Biochemist: The target is a bacterial alkylhydroperoxidase: MTDISRLHDELVDRVLGSGGTAPLPMRRAAYEATGLDEPLQSLVDKVARHADLVSDGDFDAARAQGLSEDQIFEIVVCAAIGQADREYTGALAALAAATGETGGSR

The starting antibody Fv, numbered sequentially along each chain, is: VH: EVQLVESGGGLVQPGGSLKLSCAASGFSITIANIHWVRQASGKGLEWVGRIQPMRHIYATAYAASMRGRLTISRDDSKNTAFLQMNSLKSDDTAMYYCVIRILIDDLQWGQGTLVTVSS VL: DIVMTQSPLSLSVTPGEPASISCRSSQSLVYSNGKTYLEWYLQKPGQSPQPLIYLASKRFSGVPDRFSGSGSGTDFTLKIIRVEAEDAGTYYCMQDIDDVSTFGQGTRLEIK

In silico complex, binder last:
């Protein structure tokens, strides 16, 4: 558990740290799934919640913004990891509610 | 502009309570670990505790000497962290700093807020 | 809690000369990922502490390359190859390997 938490932090450091090619504020906004200008906000929303709707048009729009393939890849990865973190947190909250943390009454 | 400002310090009597705030502007605290560190006049730095971000379910940890008297909390929507101190003693008199670690290589200290516990 | 012990507690150095500050931990600071969670900070007179080194040997952004950190699992050193007047202050090591962090007692560096 402590080992898993440290590995999680290392992943976040890697995707949101200074070593990426996409701008740091952009990668962090993608992770949070908010605060991006269109068309990137729509791409990130799809990656996070509607991945089956991602199309070549979404990537064409991102390239038209002047982003390289590496930068777009980084944005997509940040968005995916951010959504996974939110889903994990949501699952833990639902488990706590279902197990009656308020004293065994529902 | 990037800023980190503590507030809420002041004079309080022994046995009293005080709530410190740490407000960030120019950057988001949502992924950050947030620490509190104190320093009594003429003394060294003493780690007080920390609160983890949402991805770690806001887990807290405290120095052994502080457990039971302190609560660290955060409100990411207000970009602010808090230190609630109860049952204050004269040896809690110190400058209190918040320290925000966004990432392993990205860390910032506030300027501190002074807490004085005296009759 | 992990005890961090610094030596010397005070050091006086001529400008342009090297300085070396030691830090020893009561337990290894090497985590299972192979990384060493040891940090160095500088507090100049009347200021908040500022970060210098993380992961035992990596400089924070903006830290001059005259500062270097090194060390094994329990023994760590901060070196300044040519001390400048602006380097005066108190240096702290800190461990961040466990849920509870701890500081060394500090080393005061004075410039002659």
């Amino acid at each position: 558990m402590t080992d898993i938490s440290r590995l999680h932090d290392e992943l976040v450091d890697r995707v949101l740290g200074s070593g990426g090619t996409a701008p740091l504020p952009m990668r962090r906004a993608a992770y949070e799934a908010t605060g991006l200008d269109e068309p990137l906000q729509s791409l990130v929303d799809k990656v996070a919640r509607h991945a089956d709707l991602v199309s070549d048009g979404d990537f064409d729009a991102a390239r038209a913004q002047g982003l390289s393939e590496d930068q777009i890849f980084e944005i997509v990865v940040c968005a995916a990891i951010g959504q996974a973190d939110r889903e994990y947190t949501g699952a833990l909250a639902a488990l706590a509610a279902a197990t009656g943390e308020t004293g065994g009454s529902r | 502009e990037v800023q980190l400002v503590e507030s809420g310090g002041g004079l309080v009597q022994p046995g009293g309570s005080l709530k410190l705030s740490c407000a960030a502007s120019g950057f988001s605290i949502t992924i950050a670990n947030i620490h509190w560190v104190r320093q009594a006049s003429g003394k060294g730095l003493e780690w007080v505790g920390r609160i983890q971000p949402m991805r770690h379910i806001y887990a807290t940890a405290y120095a052994a000497s502080m457990r039971g008297r302190l609560t660290i909390s955060r409100d990411d929507s207000k970009n602010t962290a808090f230190l609630q101190m109860n049952s204050l003693k004269s040896d809690d008199t110190a400058m209190y700093y918040c320290v925000i670690r966004i990432l392993i290589d990205d860390l910032q200290w506030g300027q501190g807020t002074l807490v004085t516990v005296s009759s | 809690d992990i005890v961090m012990t610094q030596s010397p507690l005070s050091l006086s150095v001529t400008p342009g000369e090297p300085a070396s500050i030691s830090c020893r931990s009561s337990q290894s600071l090497v985590y299972s990922n192979g990384k060493t969670y040891l940090e160095w900070y500088l507090q100049k007179p009347g200021q908040s502490p500022q970060p210098l080194i993380y992961l035992a040997s990596k400089r924070f952004s903006g830290v001059p390359d005259r500062f270097s950190g090194s060390g094994s699992g329990t023994d760590f050193t901060l070196k300044i190859i040519r001390v400048e007047a602006e380097d005066a202050g108190t240096y702290y090591c800190m461990q961040d390997i466990d849920d509870v962090s701890t500081f060394g007692q500090g080393t005061r560096l004075e410039i002659k």

Where does it sit?

Structural biologist: On a mostly helical surface. The heavy chain covers target Asp9, Val12, Leu16 and Thr89, while the light chain meets target Asp3, Arg6 and Glu10. Every structure and verdict here comes from computation rather than measurement.

Biochemist: What does heavy-chain asparagine 33 to tyrosine do?

Structural biologist: It is predicted to bind better and becomes the incumbent. In CDR-H1, asparagine makes no lasting contact. Tyrosine lies against target Met1 and Asp9 and hydrogen-bonds to the latter, so its reach probably helps.

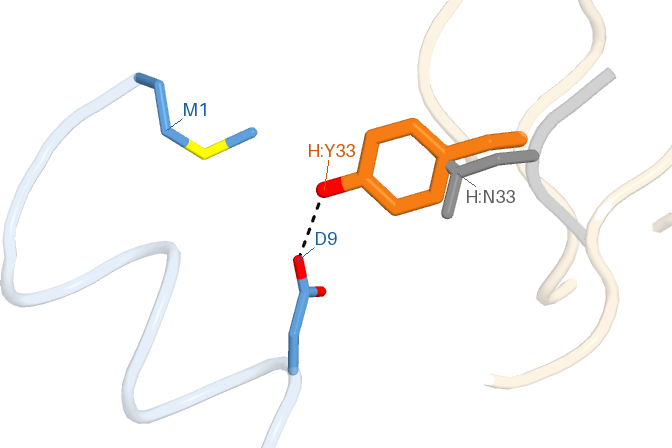
Heavy-chain asparagine 33 to tyrosine beside target Met1 and Asp9, with the old side chain gray, the new orange and the target blue. Dashes in these pictures mark polar contacts in a single prediction; the text follows the consensus of the predictions, so the two can differ.

Biochemist: And heavy-chain serine 28 to glycine, isoleucine 31 to leucine and tyrosine 58 to lysine, with light-chain isoleucine 97 to valine?

Structural biologist: That variant is far inferior by the score. Heavy-chain position 28 loses its hydrogen bond to target Glu32, position 58 leaves target Arg106, and Met54 loses its backbone bond to target Thr89. The leucine and valine preserve their predecessors' contacts, but no mutation is isolated.

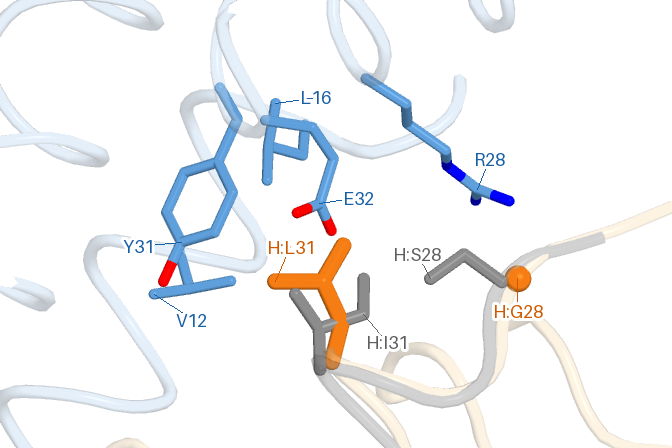
Heavy-chain mutations at 28 and 31 near target Leu16, Tyr31 and Glu32.

Biochemist: Heavy-chain histidine 56 to phenylalanine?

Structural biologist: It is expected to reduce affinity sharply. Both rings rest against target Ser5, His8 and Asp9, but only histidine hydrogen-bonds to Asp9. This CDR-H2 position seems to need a donor for that carboxylate.

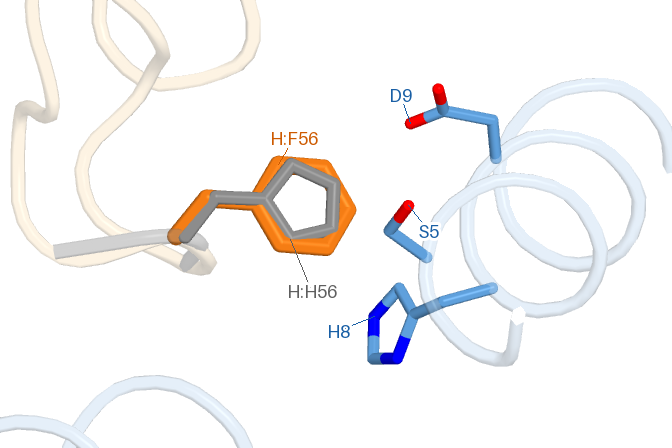
Heavy-chain histidine 56 to phenylalanine beside target Ser5, His8 and Asp9.

Biochemist: What about heavy-chain methionine 54 to phenylalanine and aspartate 105 to tryptophan, plus light-chain tyrosine 37 to valine and isoleucine 97 to leucine?

Structural biologist: They come out far behind in the prediction. The phenylalanine reaches target Tyr31 and the tryptophan covers target Gly17 and Ser18. However, heavy-chain position 54 loses its backbone bond to target Thr89, and the short valine only grazes target Arg6. Those losses may outweigh the gains.

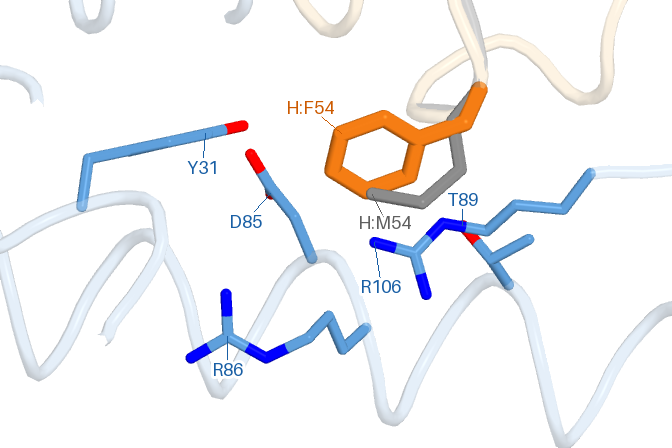
Heavy-chain methionine 54 to phenylalanine among target Tyr31, Asp85, Arg86 and Thr89.

Biochemist: Heavy-chain histidine 56 to proline?

Structural biologist: It is predicted to bind much worse, and the antibody cannot be placed reliably. Like phenylalanine, proline cannot donate to target Asp9, and it may also distort the loop.

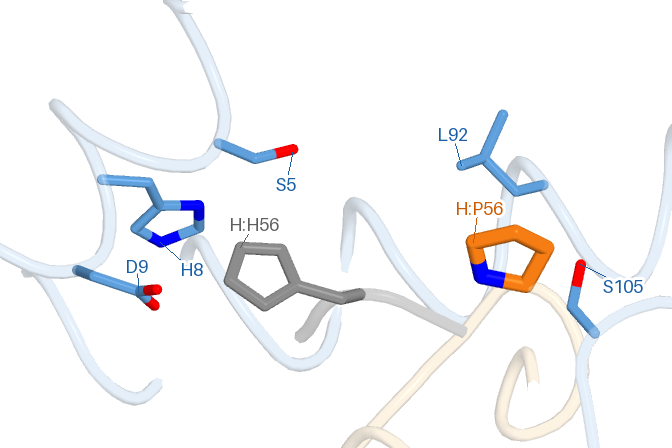
Heavy-chain histidine 56 to proline, overlaid on the earlier pose near target Ser5, His8 and Asp9.

Biochemist: Take heavy-chain tyrosine 33 to asparagine and isoleucine 104 to arginine, with light-chain serine 32 and asparagine 33 each to aspartate.

Structural biologist: The set is computed to be highly unfavorable, leaving the pose uncertain. It removes the tyrosine's bond to target Asp9. The replaced CDR-L1 residues hydrogen-bond to target Asp3 and Glu10 in the incumbent, so aspartates there would plausibly be repelled.

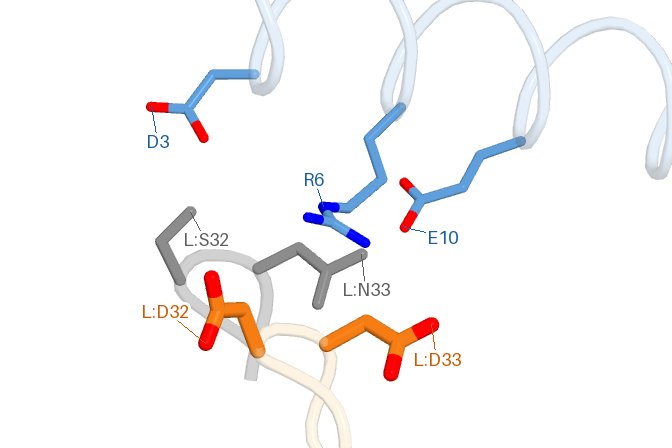
Light-chain aspartate mutations at 32 and 33 near target Asp3, Arg6 and Glu10.

Biochemist: Heavy-chain isoleucine 102 to tryptophan and leucine 103 to tyrosine, with light-chain lysine 35 to threonine?

Structural biologist: This variant is inferior by the score. In CDR-H3, the tyrosine gains hydrogen bonds to target Arg28 and the Leu16 backbone but abandons Val12, while the tryptophan stays marginal. Threonine forfeits the lysine's salt bridge to target Glu10. The new bonds apparently do not compensate.

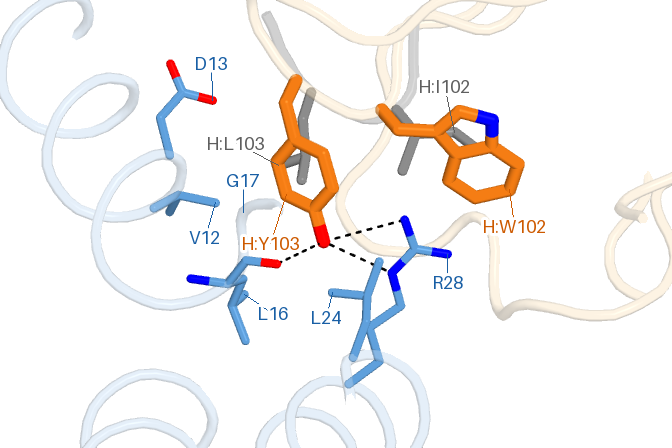
Heavy-chain mutations at 102 and 103 near target Val12, Leu16 and Arg28.

Biochemist: How about heavy-chain threonine 30 to asparagine, leucine 103 to arginine and aspartate 105 to phenylalanine, with light-chain aspartate 99 to phenylalanine?

Structural biologist: A large drop in affinity is expected, and no dependable pose emerges. Arginine puts charge where leucine covers hydrophobic target Val12 and Leu16, and the light-chain phenylalanine cannot reproduce aspartate's bond to the target Met1 backbone. Either could contribute.

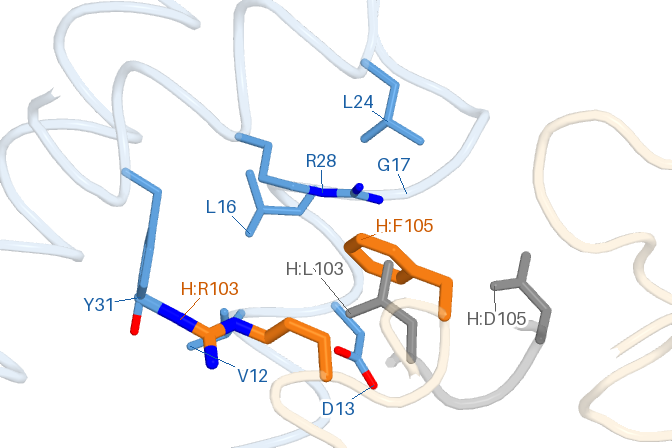
Heavy-chain mutations at 103 and 105 near target Val12, Asp13 and Leu16.

Biochemist: Heavy-chain arginine 55 and leucine 103 each to phenylalanine, with light-chain isoleucine 97 to alanine?

Structural biologist: The prediction puts them far behind, and the pose shifts. Arginine's salt bridge to target Asp9 disappears, both replaced heavy-chain positions leave target Val12, and the alanine loses the backbone bond to target Arg6. The rings find other neighbors, such as target Tyr88 and Cys78, but probably cannot replace that anchoring.

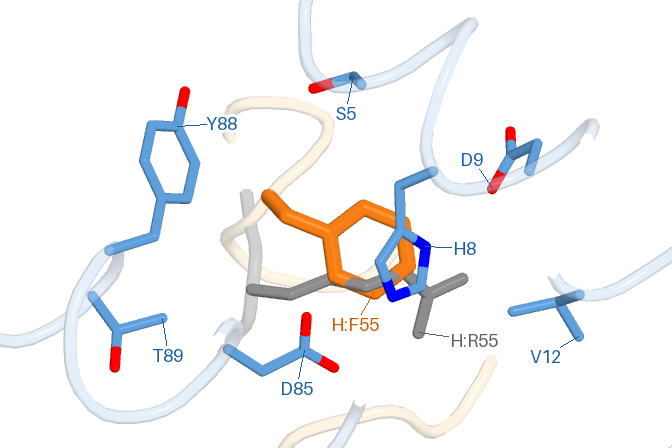
Heavy-chain arginine 55 to phenylalanine near target Asp9, Asp85 and Tyr88.

Biochemist: Heavy-chain tyrosine 33 to glycine?

Structural biologist: It is predicted to bind worse. Contact with target Met1 and Asp9 vanishes here, which fits the asparagine comparison: a long side chain seems necessary to span the gap.

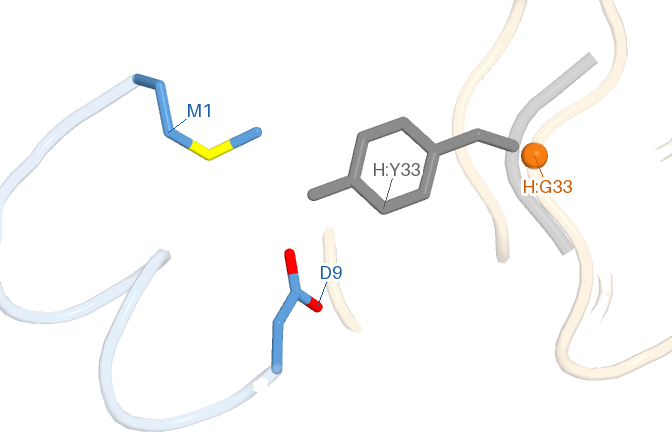
Heavy-chain tyrosine 33 to glycine beside target Met1 and Asp9.

Biochemist: And heavy-chain isoleucine 31 to proline, isoleucine 104 to arginine and aspartate 106 to histidine, with light-chain aspartate 99 to glycine?

Structural biologist: Together they are computed to be strongly unfavorable. Proline gives up the hydrophobic contact with target Leu16, and the arginine approaches the similarly charged target Arg6. Histidine reduces the salt bridge with target Arg28 to a hydrogen bond, and glycine drops the bond to target Met1. The blame may be shared.

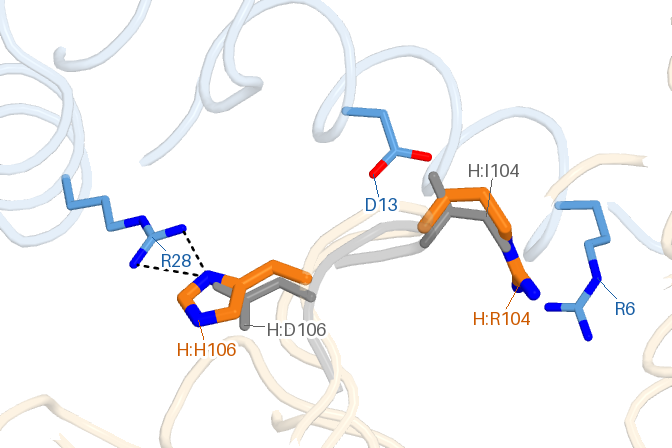
Heavy-chain mutations at 104 and 106 near target Arg6, Asp13 and Arg28.

Biochemist: Heavy-chain serine 28 to lysine, isoleucine 57 to valine and isoleucine 102 to proline?

Structural biologist: That variant is superior by the score, so all three enter the incumbent. Lysine lies against target Glu32 instead of hydrogen-bonding, valine keeps target Thr89 and Leu92, and proline, like isoleucine, just brushes target Arg28. Complementary charge or a stiffer CDR-H3 might help, but the contacts do not settle it.

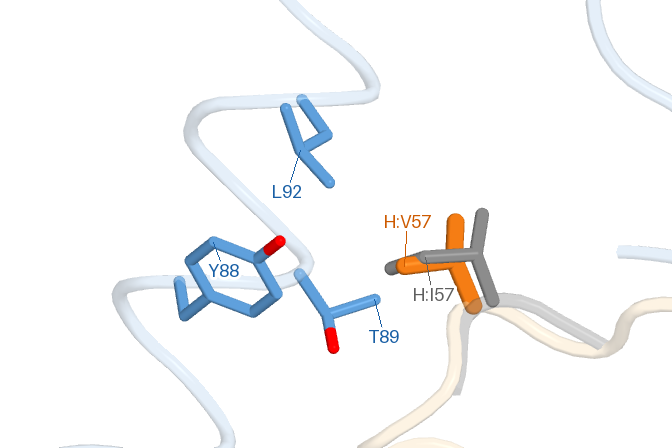
Heavy-chain isoleucine 57 to valine beside target Tyr88, Thr89 and Leu92.

Biochemist: Light-chain tyrosine 37 to arginine?

Structural biologist: Predicted binding is essentially unchanged, and the incumbent stays. A ring against target Arg6 becomes a like charge beside it, and light-chain Lys35 loses its salt bridge to target Glu10. The contacts do not explain this tolerance.

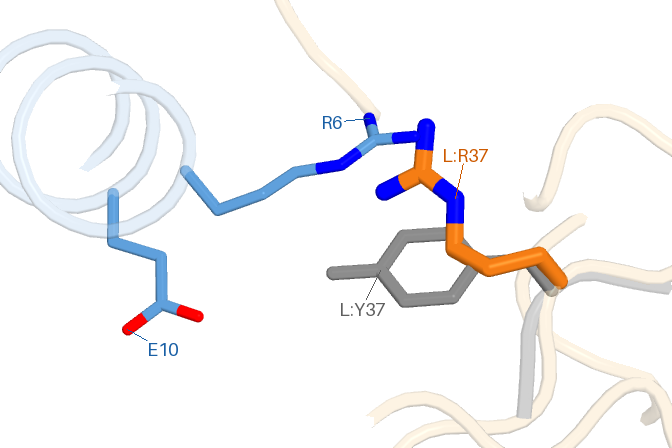
Light-chain tyrosine 37 to arginine near target Arg6 and Glu10.

Biochemist: What about heavy-chain lysine 28 to glutamate, isoleucine 51 to phenylalanine, glutamine 52 to tyrosine and aspartate 105 to phenylalanine?

Structural biologist: They are expected to reduce affinity greatly, with no trustworthy placement. The glutamate would face acidic target Glu32. The other positions scarcely reach the target in the incumbent, and aromatic rings might crowd their loops.

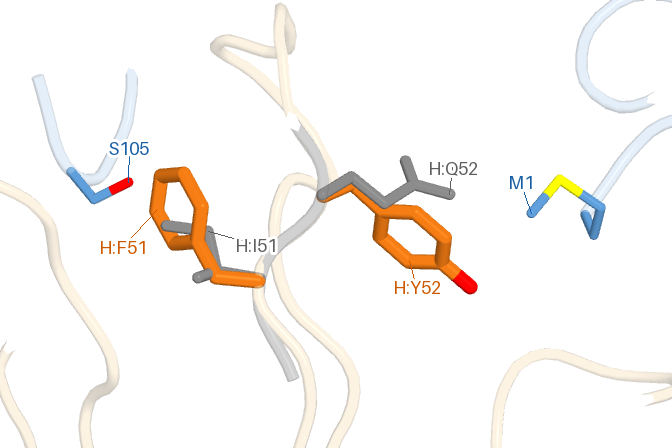
Heavy-chain mutations at 51 and 52, overlaid on the earlier pose near target Met1 and Ser105.

Biochemist: Heavy-chain alanine 59 to threonine and aspartate 106 to glutamate, with light-chain valine 30 to leucine and tyrosine 31 to histidine?

Structural biologist: This set comes out ahead in the prediction and becomes the incumbent. Histidine retains the contacts with target Asp3 and Arg6, but its backbone partner shifts from Thr2 and Asp3 to Met1. Light-chain Asp98 also gains a bond to that backbone. Glutamate preserves the bridge to target Arg28, while the threonine and leucine make no lasting contact. A better fit at the target's N-terminus is plausible, though no mutation can take individual credit.

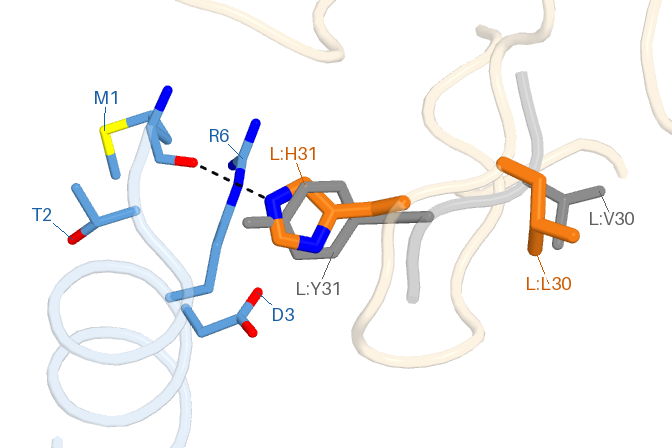
Light-chain mutations at 30 and 31 near target Met1, Thr2, Asp3 and Arg6.

Biochemist: Heavy-chain glutamine 52 to serine and leucine 107 to valine, with light-chain isoleucine 97 to leucine?

Structural biologist: They are about level by the score and are not retained. Serine gives up only a faint contact with target Met1, the valine position stays clear of the target, and the light-chain backbone still bonds to target Arg6.

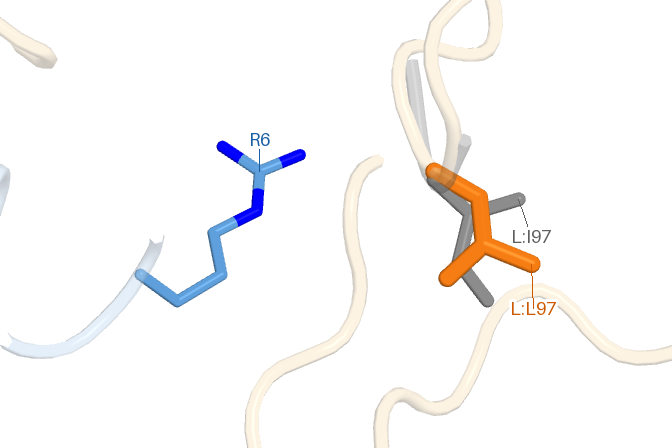
Light-chain isoleucine 97 to leucine beside target Arg6.

Biochemist: And light-chain isoleucine 97 to leucine alone?

Structural biologist: It is computed to be roughly neutral, so isoleucine stays, with heavy-chain Val57 slipping off target Thr89 in the variant. The CDR-L3 bond to target Arg6 uses the backbone, which probably explains why a similar side chain serves.

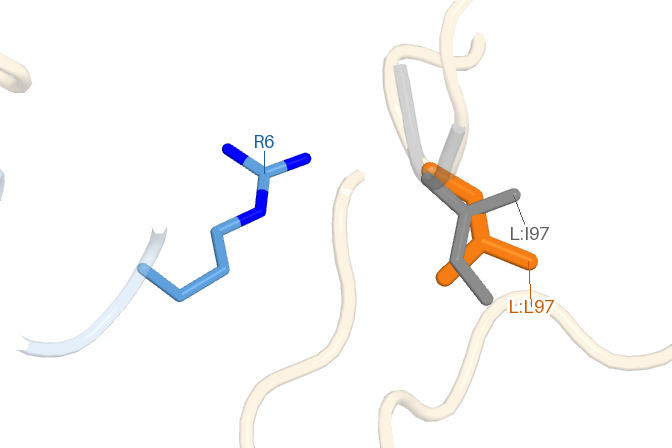
Light-chain isoleucine 97 to leucine, as a single mutation, beside target Arg6.

Biochemist: Which design is best overall?

Structural biologist: The incumbent, with heavy-chain Lys28, Tyr33, Val57, Thr59, Pro102 and Glu106, and light-chain Leu30 and His31. It is predicted to bind far better than the start, with a confidently modelled interface.

Its sequence is: VH: EVQLVESGGGLVQPGGSLKLSCAASGFKITIAYIHWVRQASGKGLEWVGRIQPMRHVYTTAYAASMRGRLTISRDDSKNTAFLQMNSLKSDDTAMYYCVIRPLIDELQWGQGTLVTVSS VL: DIVMTQSPLSLSVTPGEPASISCRSSQSLLHSNGKTYLEWYLQKPGQSPQPLIYLASKRFSGVPDRFSGSGSGTDFTLKIIRVEAEDAGTYYCMQDIDDVSTFGQGTRLEIK

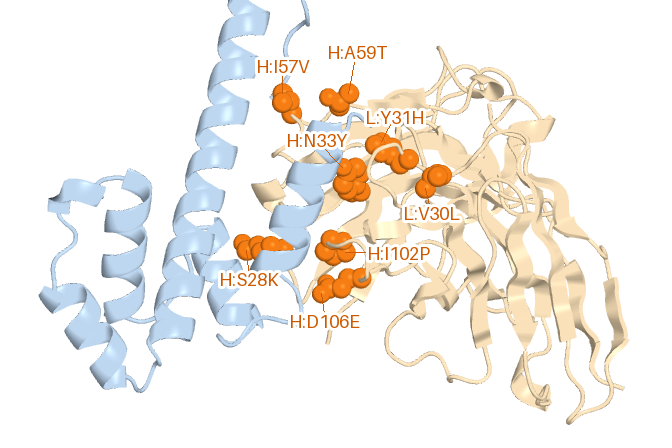
The final complex, with target pale blue, antibody pale orange and side chains differing from the start as orange spheres.

Biochemist: What does this target want from a binder?

Structural biologist: The predictions favor surrounding target Asp9 with donors and positive charge: heavy-chain Tyr33, Arg55 and His56, with single mutations supporting the tyrosine and histidine most directly. Combined mutations suggest keeping aliphatic heavy-chain residues at 31 and 103 over target Leu16, Met54 against target Thr89, and an acid at 106 for target Arg28. In the light chain, the favored design offers donors at 31 to 33 for target Asp3 and Glu10, and CDR-L3 backbone bonds to target Arg6. The predictions argue against removing the donors to target Asp9 and, less directly, against acids facing the target's carboxylates or charge over its hydrophobic patch.